# Refining a minibinder against NADH-quinone oxidoreductase subunit E

The target is subunit E of NADH-quinone oxidoreductase from Fusobacterium, or possibly one domain of it.

Target sequence: MISKEFYKELEEFIENLPDKKDDVKILNFVVEKLDSIPKEVQKFIANKTGILEISIENTINFYPKFRNKVSDLKEVIICTGMICGQMNGHKIYKELMEMLEVDSNGISKNRKIILLTKRCLGRCKKAPNISIDGEIYSLVNLKNIKKILGL

Starting design, an 80-residue minibinder: GSYYDLSDEEKEKRQKEYVKEVKKMVKNSKLLKIKELIVERDDDKFYAVIVFTTGSKIYLSEFEESENKAKKVLEEYKNQ

A model of the two together, with the target as the first chain:
Amino acid sequence: MISKEFYKELEEFIENLPDKKDDVKILNFVVEKLDSIPKEVQKFIANKTGILEISIENTINFYPKFRNKVSDLKEVIICTGMICGQMNGHKIYKELMEMLEVDSNGISKNRKIILLTKRCLGRCKKAPNISIDGEIYSLVNLKNIKKILGL
Amino acid sequence: GSYYDLSDEEKEKRQKEYVKEVKKMVKNSKLLKIKELIVERDDDKFYAVIVFTTGSKIYLSEFEESENKAKKVLEEYKNQ
């Protein structure tokens, strides 16, 4: 879910750019804030700047740092704070990297999943936790992780 | 069994054991490449963090009350 605060910050960033059509700088800002470039944000940029959506897509695809940040990926977030780590959260993360064969940007081989980490998902007493597109699963282990992911 | 119910001495012991375990895991992995070791601040809480080249993070400590204490955890990791 992309917040109204983000869109306000993005609008202010664009308004303050010397060249309001500098899509590379705009996309860098988006990646710095969201670590992704959701399609709805691409549309927002286009509407705000007058840059065609296809031109934004071409810029994204030209730069590896952007290409792997498209948000139509399923987001799998592993809790790697120390509490979850003491309950093997770090091992779950490593297993997922290997099982999904993630690339240098955390994207699975089939290009459908992005693997991310977060310090805390708010369920520390039920550690380790993961989030799949915002839905939290607790007491994750090597035995249940494939079932939780539908693999 | 809650971590938060442990004495400070037991918390420190578990944190040190965890640092050793993470170091071993990273050394044995071809996929986990360290980009940097940082202290991450959240209000008045400080965390010792490994940042990987994918941007993913592993937290080596629960919150520390000062930046210097978090830096000591990072030095502990480096010295394994």
């Amino acid at each position: 879910m992309i917040s109204k605060e983000f869109y306000k910050e993005l609008e202010e960033f664009i308004e303050n750019l010397p060249d309001k059509k500098d899509d590379v700088k705009i996309l860098n800002f988006v990646v710095e804030k969201l670590d992704s470039i959701p399609k709805e944000v691409q549309k927002f940029i286009a509407n705000k700047t007058g840059i065609l959506e296809i031109s934004i897509e071409n810029t994204i695809n030209f730069y590896p740092k952007f290409r792997n940040k498209v948000s139509d990926l399923k987001e799998v977030i592993i809790c790697t704070g120390m509490i979850c780590g003491q309950m093997n959260g770090h091992k779950i993360y490593k297993e997922l990297m290997e099982m999904l064969e993630v690339d240098s940007n955390g994207i699975s081989k089939n290009r459908k999943i992005i693997l991310l980490t977060k310090r805390c998902l708010g369920r520390c007493k039920k550690a380790p936790n993961i989030s799949i597109d915002g839905e939290i699963y607790s007491l994750v282990n090597l035995k249940n992780i494939k079932k939780i992911l539908g693999l | 069994g809650s971590y938060y119910d442990l004495s400070d001495e037991e918390k420190e012991k578990r944190q040190k054991e965890y640092v050793k375990e993470v170091k071993k895991m990273v050394k044995n992995s071809k996929l986990l490449k360290i980009k940097e070791l940082i202290v991450e601040r959240d209000d008045d809480k400080f965390y010792a963090v490994i940042v990987f080249t994918t941007g993913s993070k592993i937290y080596l400590s629960e919150f520390e009350e000062s930046e210097n204490k978090a830096k000591k955890v990072l030095e502990e990791y480096k010295n394994q």

The site runs from target Thr80, Met82 and Ile83 along a helical face bearing His90, Lys91, Tyr93, Lys94, Met97 and Glu98, and takes in the stretch from Thr117 to Arg119. The binder meets it with its first helix, its loops and its strands, particularly the third.

All structures and changes in binding described here come from computation, not experiment. Each trial edits the current lead, the best design so far, and is judged against it.

## The edge of the third strand

Trial 1 is Y59W. Binder Tyr59 shares a backbone hydrogen bond with target Thr80 and rests against Gly81 and Arg119. Predicted binding is improved, and the edit is kept. Trp59 retains the bond, adds another to the backbone of target Met82 and reaches Lys118. The larger ring may seat the strand better for backbone pairing.

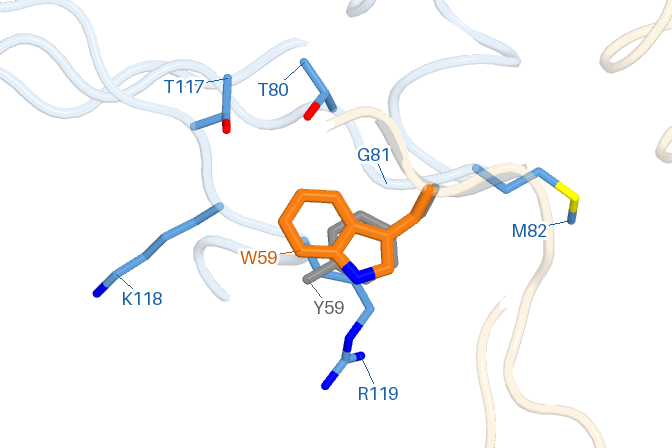
Y59W beside target Thr80, Met82, Lys118 and Arg119, with the old side chain gray, the new one orange and target residues blue. Each close-up shows one of several predicted models, with close polar atoms joined by dashes; the text counts only contacts that most of the models share.

## Along the target's helical face

Trial 2 combines Q15M/M25D/L31R. In the binder's helix, Gln15 touches target Met82 and Met25 touches His90 and Lys94, while loop residue Leu31 meets target Met97 and Glu98. The result is a predicted gain, and all three edits carry forward.

Asp25 hydrogen-bonds to target His90 and forms a salt bridge with Lys91. Arg31 still lies against target Met97, but also pairs with Glu101 and bonds to the Val102 backbone. Met15 only grazes target Gln86. Complementary charges are the likely benefit, though no edit is tested alone.

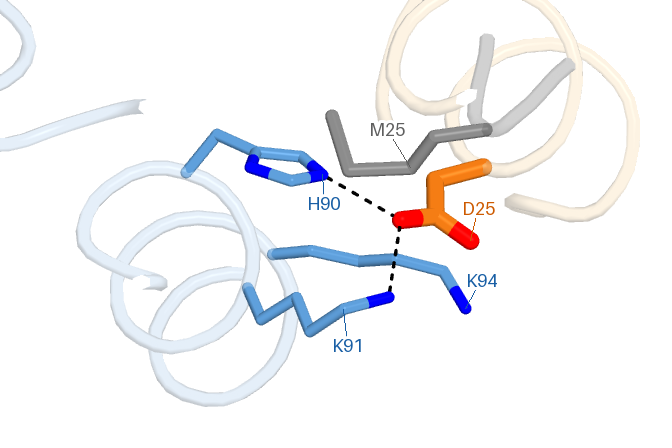
M25D with target His90, Lys91 and Lys94.

Trial 3 makes S29G/K57E. Binder Ser29, in a loop, touches target Lys94, and the backbone of Lys57, in the third strand, bonds to target Thr80 and Thr117. A large predicted loss follows, leaving the current lead in place. No reliable complex emerges, so contacts cannot explain it. Glycine might loosen the loop, or the charge reversal might be unfavorable.

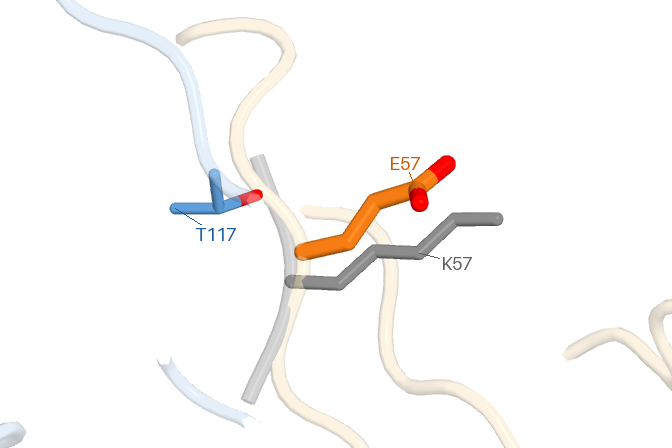
K57E near target Thr117.

## The strands and the N-terminal loop

Trial 4 tries S2Y/S56G. Binder Ser2 has no stable partner, while Ser56, in the third strand, hydrogen-bonds to target Tyr93 and touches Thr117. This variant is predicted to bind better and becomes the current lead. Tyr2 lies against target Cys124 and Lys125, whereas Gly56 gives up the hydrogen bond and most of its contact. The new aromatic contact may outweigh that sacrifice, but the two effects cannot be separated.

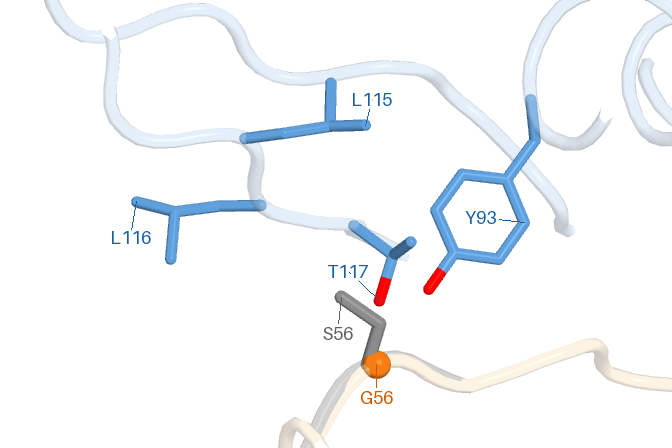
S56G with target Tyr93, Leu115, Leu116 and Thr117.

Trial 5 is L32F/Y47S/G56F. Binder Leu32, in a loop, sits on target Tyr93, Lys94 and Met97. Tyr47, in the second strand, meets target Arg119, and Gly56 skims target Tyr93 and Thr117. Predicted binding is sharply reduced, and the edits are dropped.

Phe32 keeps the same partners and Phe56 reaches a broad patch including target Leu115 and Leu116, but Ser47 loses Arg119. That loss, or crowding by two new rings around target Tyr93, could be responsible. A residue can gain neighbors without the design improving.

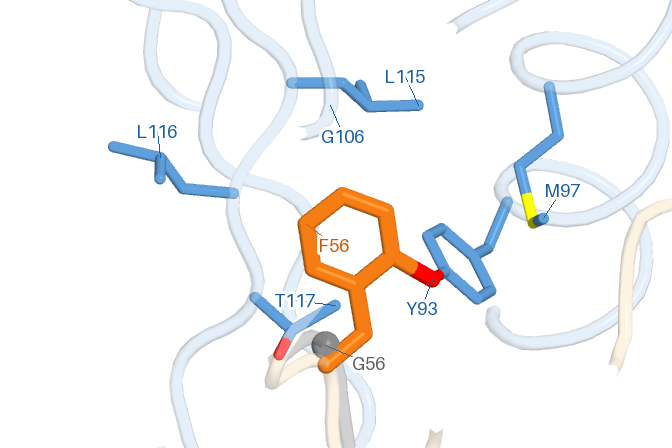
G56F among target Tyr93, Met97, Gly106 and Leu115 to Thr117.

Trial 6, L60S, changes a third-strand leucine that only brushes target Met82. The edit is expected to hurt badly and is not kept. The binder can no longer be placed with confidence. Since Leu60 offers the target so little, it may instead support the binder's own fold.

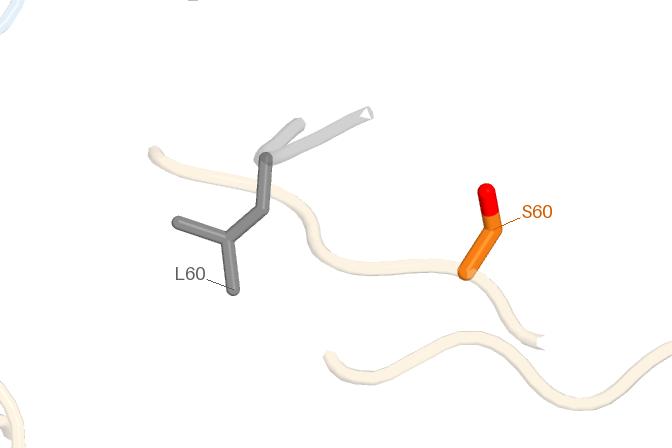
L60S, overlaid on the earlier design's pose, with no target residue close enough to draw.

Trial 7 pairs Y4F/L60M. Binder Tyr4 contacts target Ile83, and Leu60 lies at the fringe of target Met82. The predicted loss is large, so the current lead stays. There is no dependable model of the complex. Both edits are conservative, which suggests that the tyrosine hydroxyl, the leucine's branched shape or both matter.

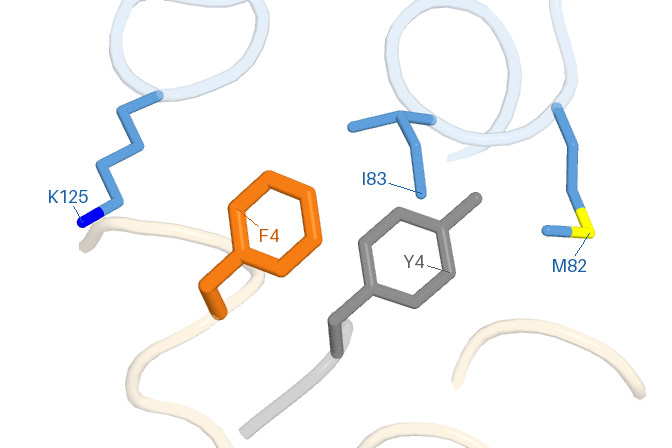
Y4F, overlaid on the earlier pose, near target Met82, Ile83 and Lys125.

## Around target Lys94, Gln86 and His90

Trial 8 is S29R. In the current lead, Ser29 touches target Lys94 and hydrogen-bonds to Glu98. Predicted binding is reduced, and serine stays. Arg29 forms a salt bridge with target Glu98 but brings its positive charge close to Lys94, and binder Lys30 loses its backbone bond to Glu98. These costs probably exceed the value of the new pair.

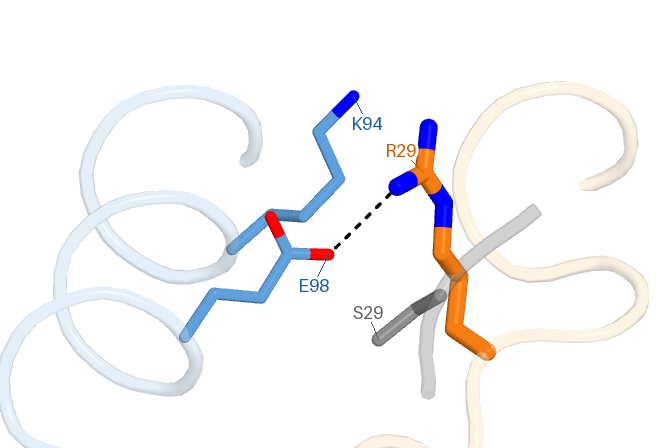
S29R with target Lys94 and Glu98.

Trial 9 makes M15F/K57Y. Binder Met15 grazes target Gln86, and Lys57 bonds through its backbone to target Thr80 and Thr117. The variant is predicted to bind worse and is set aside. Both new residues keep those contacts, but binder Tyr2 loses target Cys124 and Lys125, and binder Tyr3 loses Gln86. The cost may be an indirect shift of the N-terminal loop.

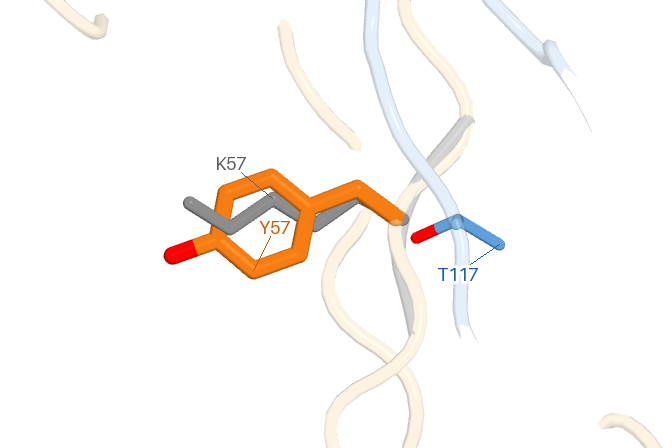
K57Y near target Thr117.

Trial 10 tests Y18N/K57H. Binder Tyr18, in the helix, covers target Gly85, Gln86 and His90, while Lys57 bonds to target Thr80 and Thr117. The pair brings a predicted loss and is discarded. His57 preserves the backbone bonds, and Asn18 hydrogen-bonds to target His90 but leaves Gly85. The N-terminal contacts lost in trial 9 vanish again, so either that shift or the missing ring could contribute.

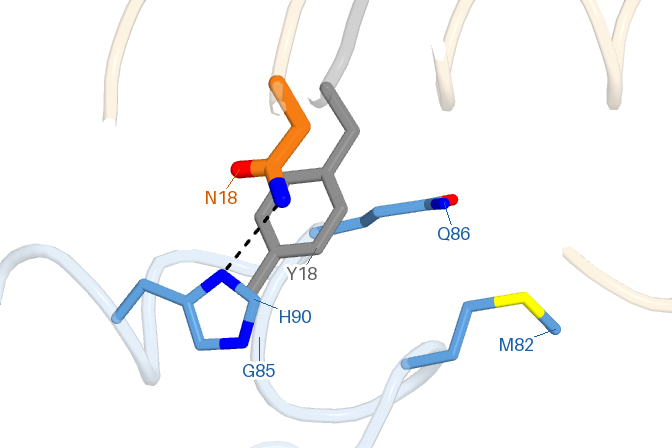
Y18N with target Met82, Gly85, Gln86 and His90.

## Target Tyr93 and its neighbors

Trial 11 is F52H/L60A. Binder Phe52, in the second strand, rests on target Tyr93, and Leu60 just reaches target Met82. Predicted binding falls steeply, and neither edit is kept. The bound arrangement is uncertain, but both edits remove hydrophobic bulk that may hold the binder's strands in shape.

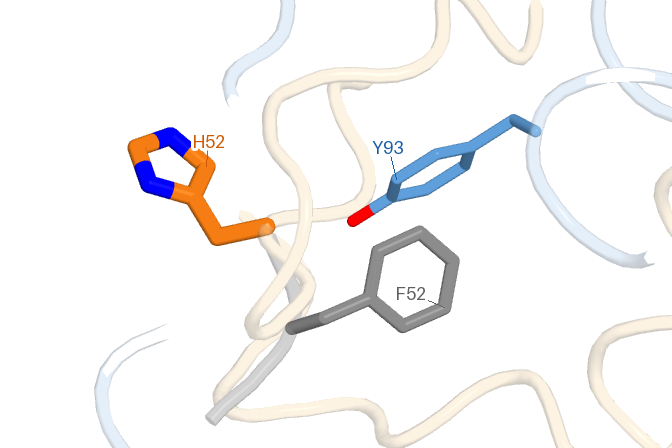
F52H, overlaid on the earlier pose, beside target Tyr93.

Trial 12 combines Y18K/L32F/F52V. Binder Tyr18 covers target Gly85, Gln86 and His90, while binder Leu32 and Phe52 converge on target Tyr93. This design is predicted to bind far worse and is dropped. It yields no trustworthy contacts to interpret. L32F also appears in trial 5, but other edits accompany it both times, so its share is unknown.

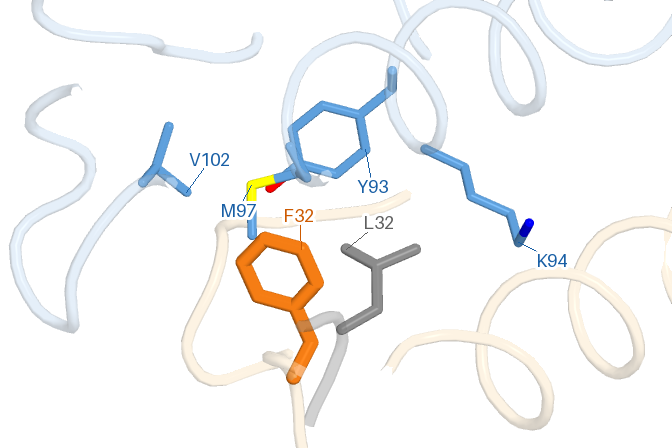
L32F, overlaid on the earlier pose, with target Tyr93, Lys94, Met97 and Val102.

Trial 13 tries E21Q/D25E/K57N. Binder Glu21 and Asp25 both touch target His90 and pair with Lys91, and Lys57 supplies its backbone bonds. The outcome is a large predicted loss, and the current lead stands. With no reliable placement, one can only suspect that neutralizing one acid and lengthening the other upsets the pairing with target Lys91.

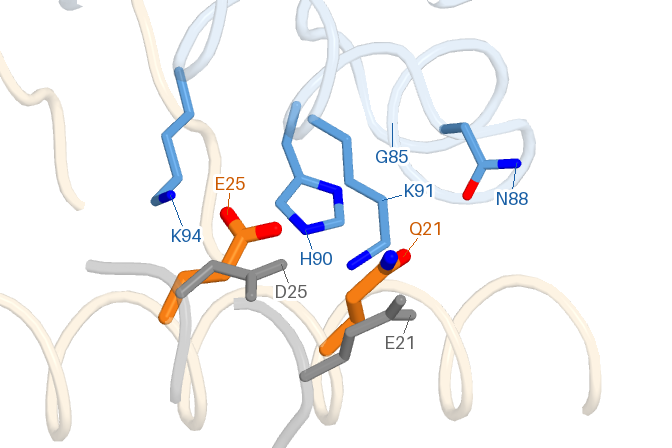
E21Q/D25E, overlaid on the earlier pose, near target His90, Lys91 and Lys94.

Trial 14 makes V22D/I58T. Binder Val22, in the helix, touches target His90, and Ile58, in the third strand, touches target Thr80 and Tyr93. Together the edits are expected to hurt greatly, and they are left behind. The complex is too uncertain to read, although putting polar groups into nonpolar packing is a plausible cost.

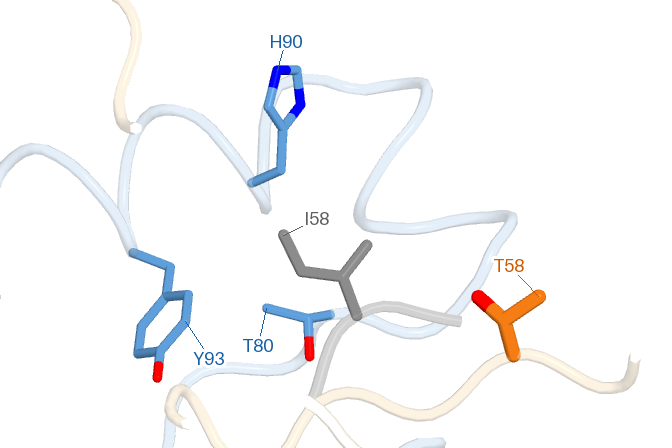
I58T, overlaid on the earlier pose, with target Thr80, His90 and Tyr93.

Trial 15 is L32D alone, replacing the leucine that sits on target Tyr93, Lys94 and Met97. Predicted binding is greatly reduced, so leucine stays. Asp32 gains a salt bridge with target Lys94 but abandons Tyr93 and Met97. This position appears to need hydrophobic contact more than a matching charge.

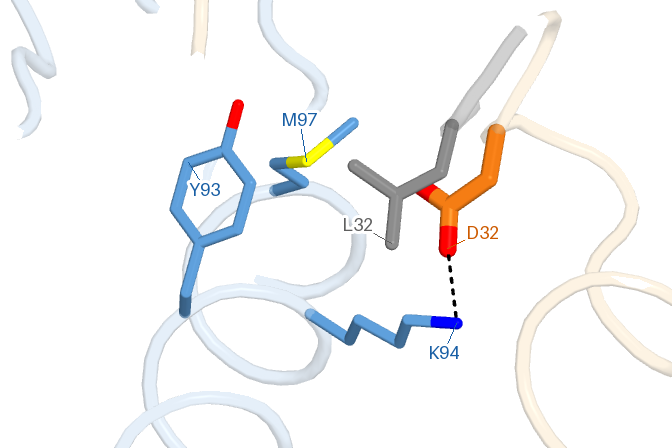
L32D with target Tyr93, Lys94 and Met97.

## The binder's helix and flanking loops

Trial 16 tests R14Y/E21V/K30R. Binder Arg14 touches target Gln86, Glu21 pairs with target Lys91, and the Lys30 backbone bonds to target Glu98. A large predicted loss rules the set out. Tyr14 turns to target Met82, Val21 only grazes target His90, and Arg30 loses the backbone bond. Removing the Lys91 salt bridge is a likely contributor, consistent with trial 13.

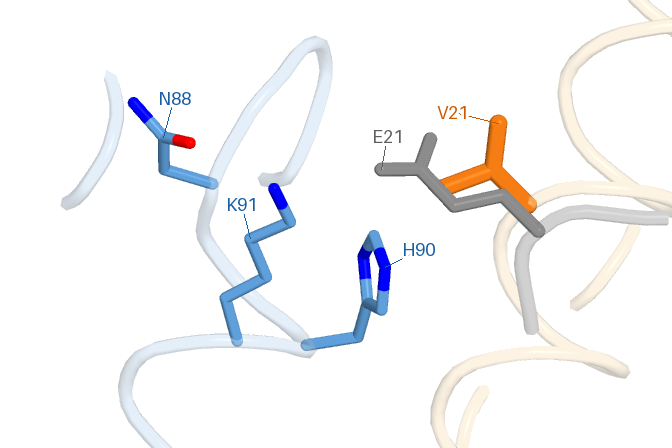
E21V near target Asn88, His90 and Lys91.

Trial 17 is K30N/R31A/L60K. Binder Lys30 bonds to target Glu98, Arg31 engages target Met97, Glu98, Glu101 and Val102, and Leu60 brushes target Met82. The variant is predicted to bind much worse and is not adopted. No convincing complex results. Alanine cannot reproduce arginine's salt bridge, but replacing Leu60 could also account for the outcome.

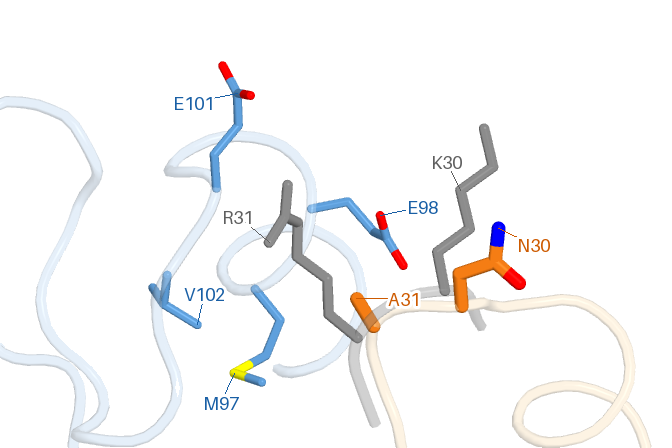
K30N/R31A, overlaid on the earlier pose, with target Met97, Glu98, Glu101 and Val102.

Trial 18 combines Y2D/V22M/K30H. Binder Tyr2 lies on target Cys124 and Lys125, Val22 meets target His90, and Lys30 bonds to target Glu98. Predicted binding is strongly reduced, and the current lead is retained. Asp2 and His30 find no stable partners, and Met22 scarcely reaches His90. Weakening three separate patches probably adds up.

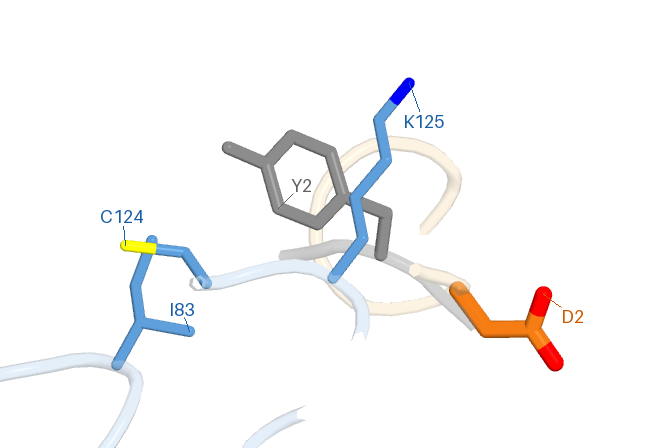
Y2D near target Ile83, Cys124 and Lys125.

## The whole interface

The best design comes from trial 4. It carries S2Y/Q15M/M25D/L31R/S56G/Y59W and is predicted to bind far better than the start, with a confidently modelled interface.

Final sequence: GYYYDLSDEEKEKRMKEYVKEVKKDVKNSKRLKIKELIVERDDDKFYAVIVFTTGGKIWLSEFEESENKAKKVLEEYKNQ

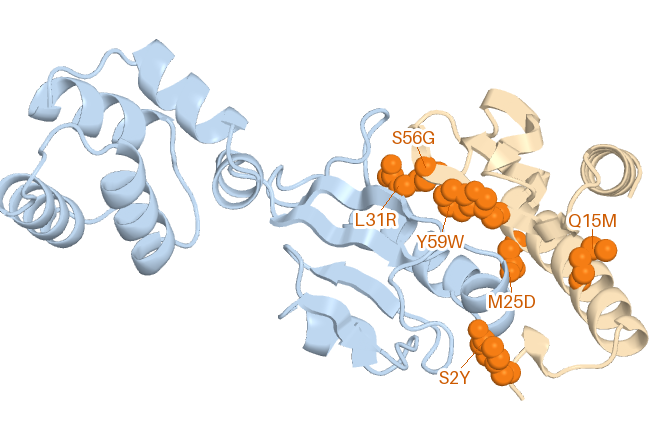
The final complex, with the target pale blue, the binder pale orange and side chains that differ from the start as orange spheres.

The predictions favor a binder whose third strand makes backbone bonds to target Thr80, Met82 and Thr117, with tryptophan at position 59, the one gain traced to a single edit. They also favor leucine at binder position 32, against target Tyr93 and Met97, and serine over arginine at 29. Leu60 is worth keeping despite its slight contact, since every variant that replaces it shows a large predicted loss.

Combined edits give less direct support for acids at binder positions 21 and 25 facing target Lys91, arginine at 31 facing target Glu101, tyrosines at binder positions 2, 18 and 47, and hydrophobic side chains at 22, 52 and 58. The predictions argue against putting positive charge beside target Lys94, trading hydrophobic packing for a salt bridge at binder position 32 and, more tentatively, crowding extra rings around target Tyr93.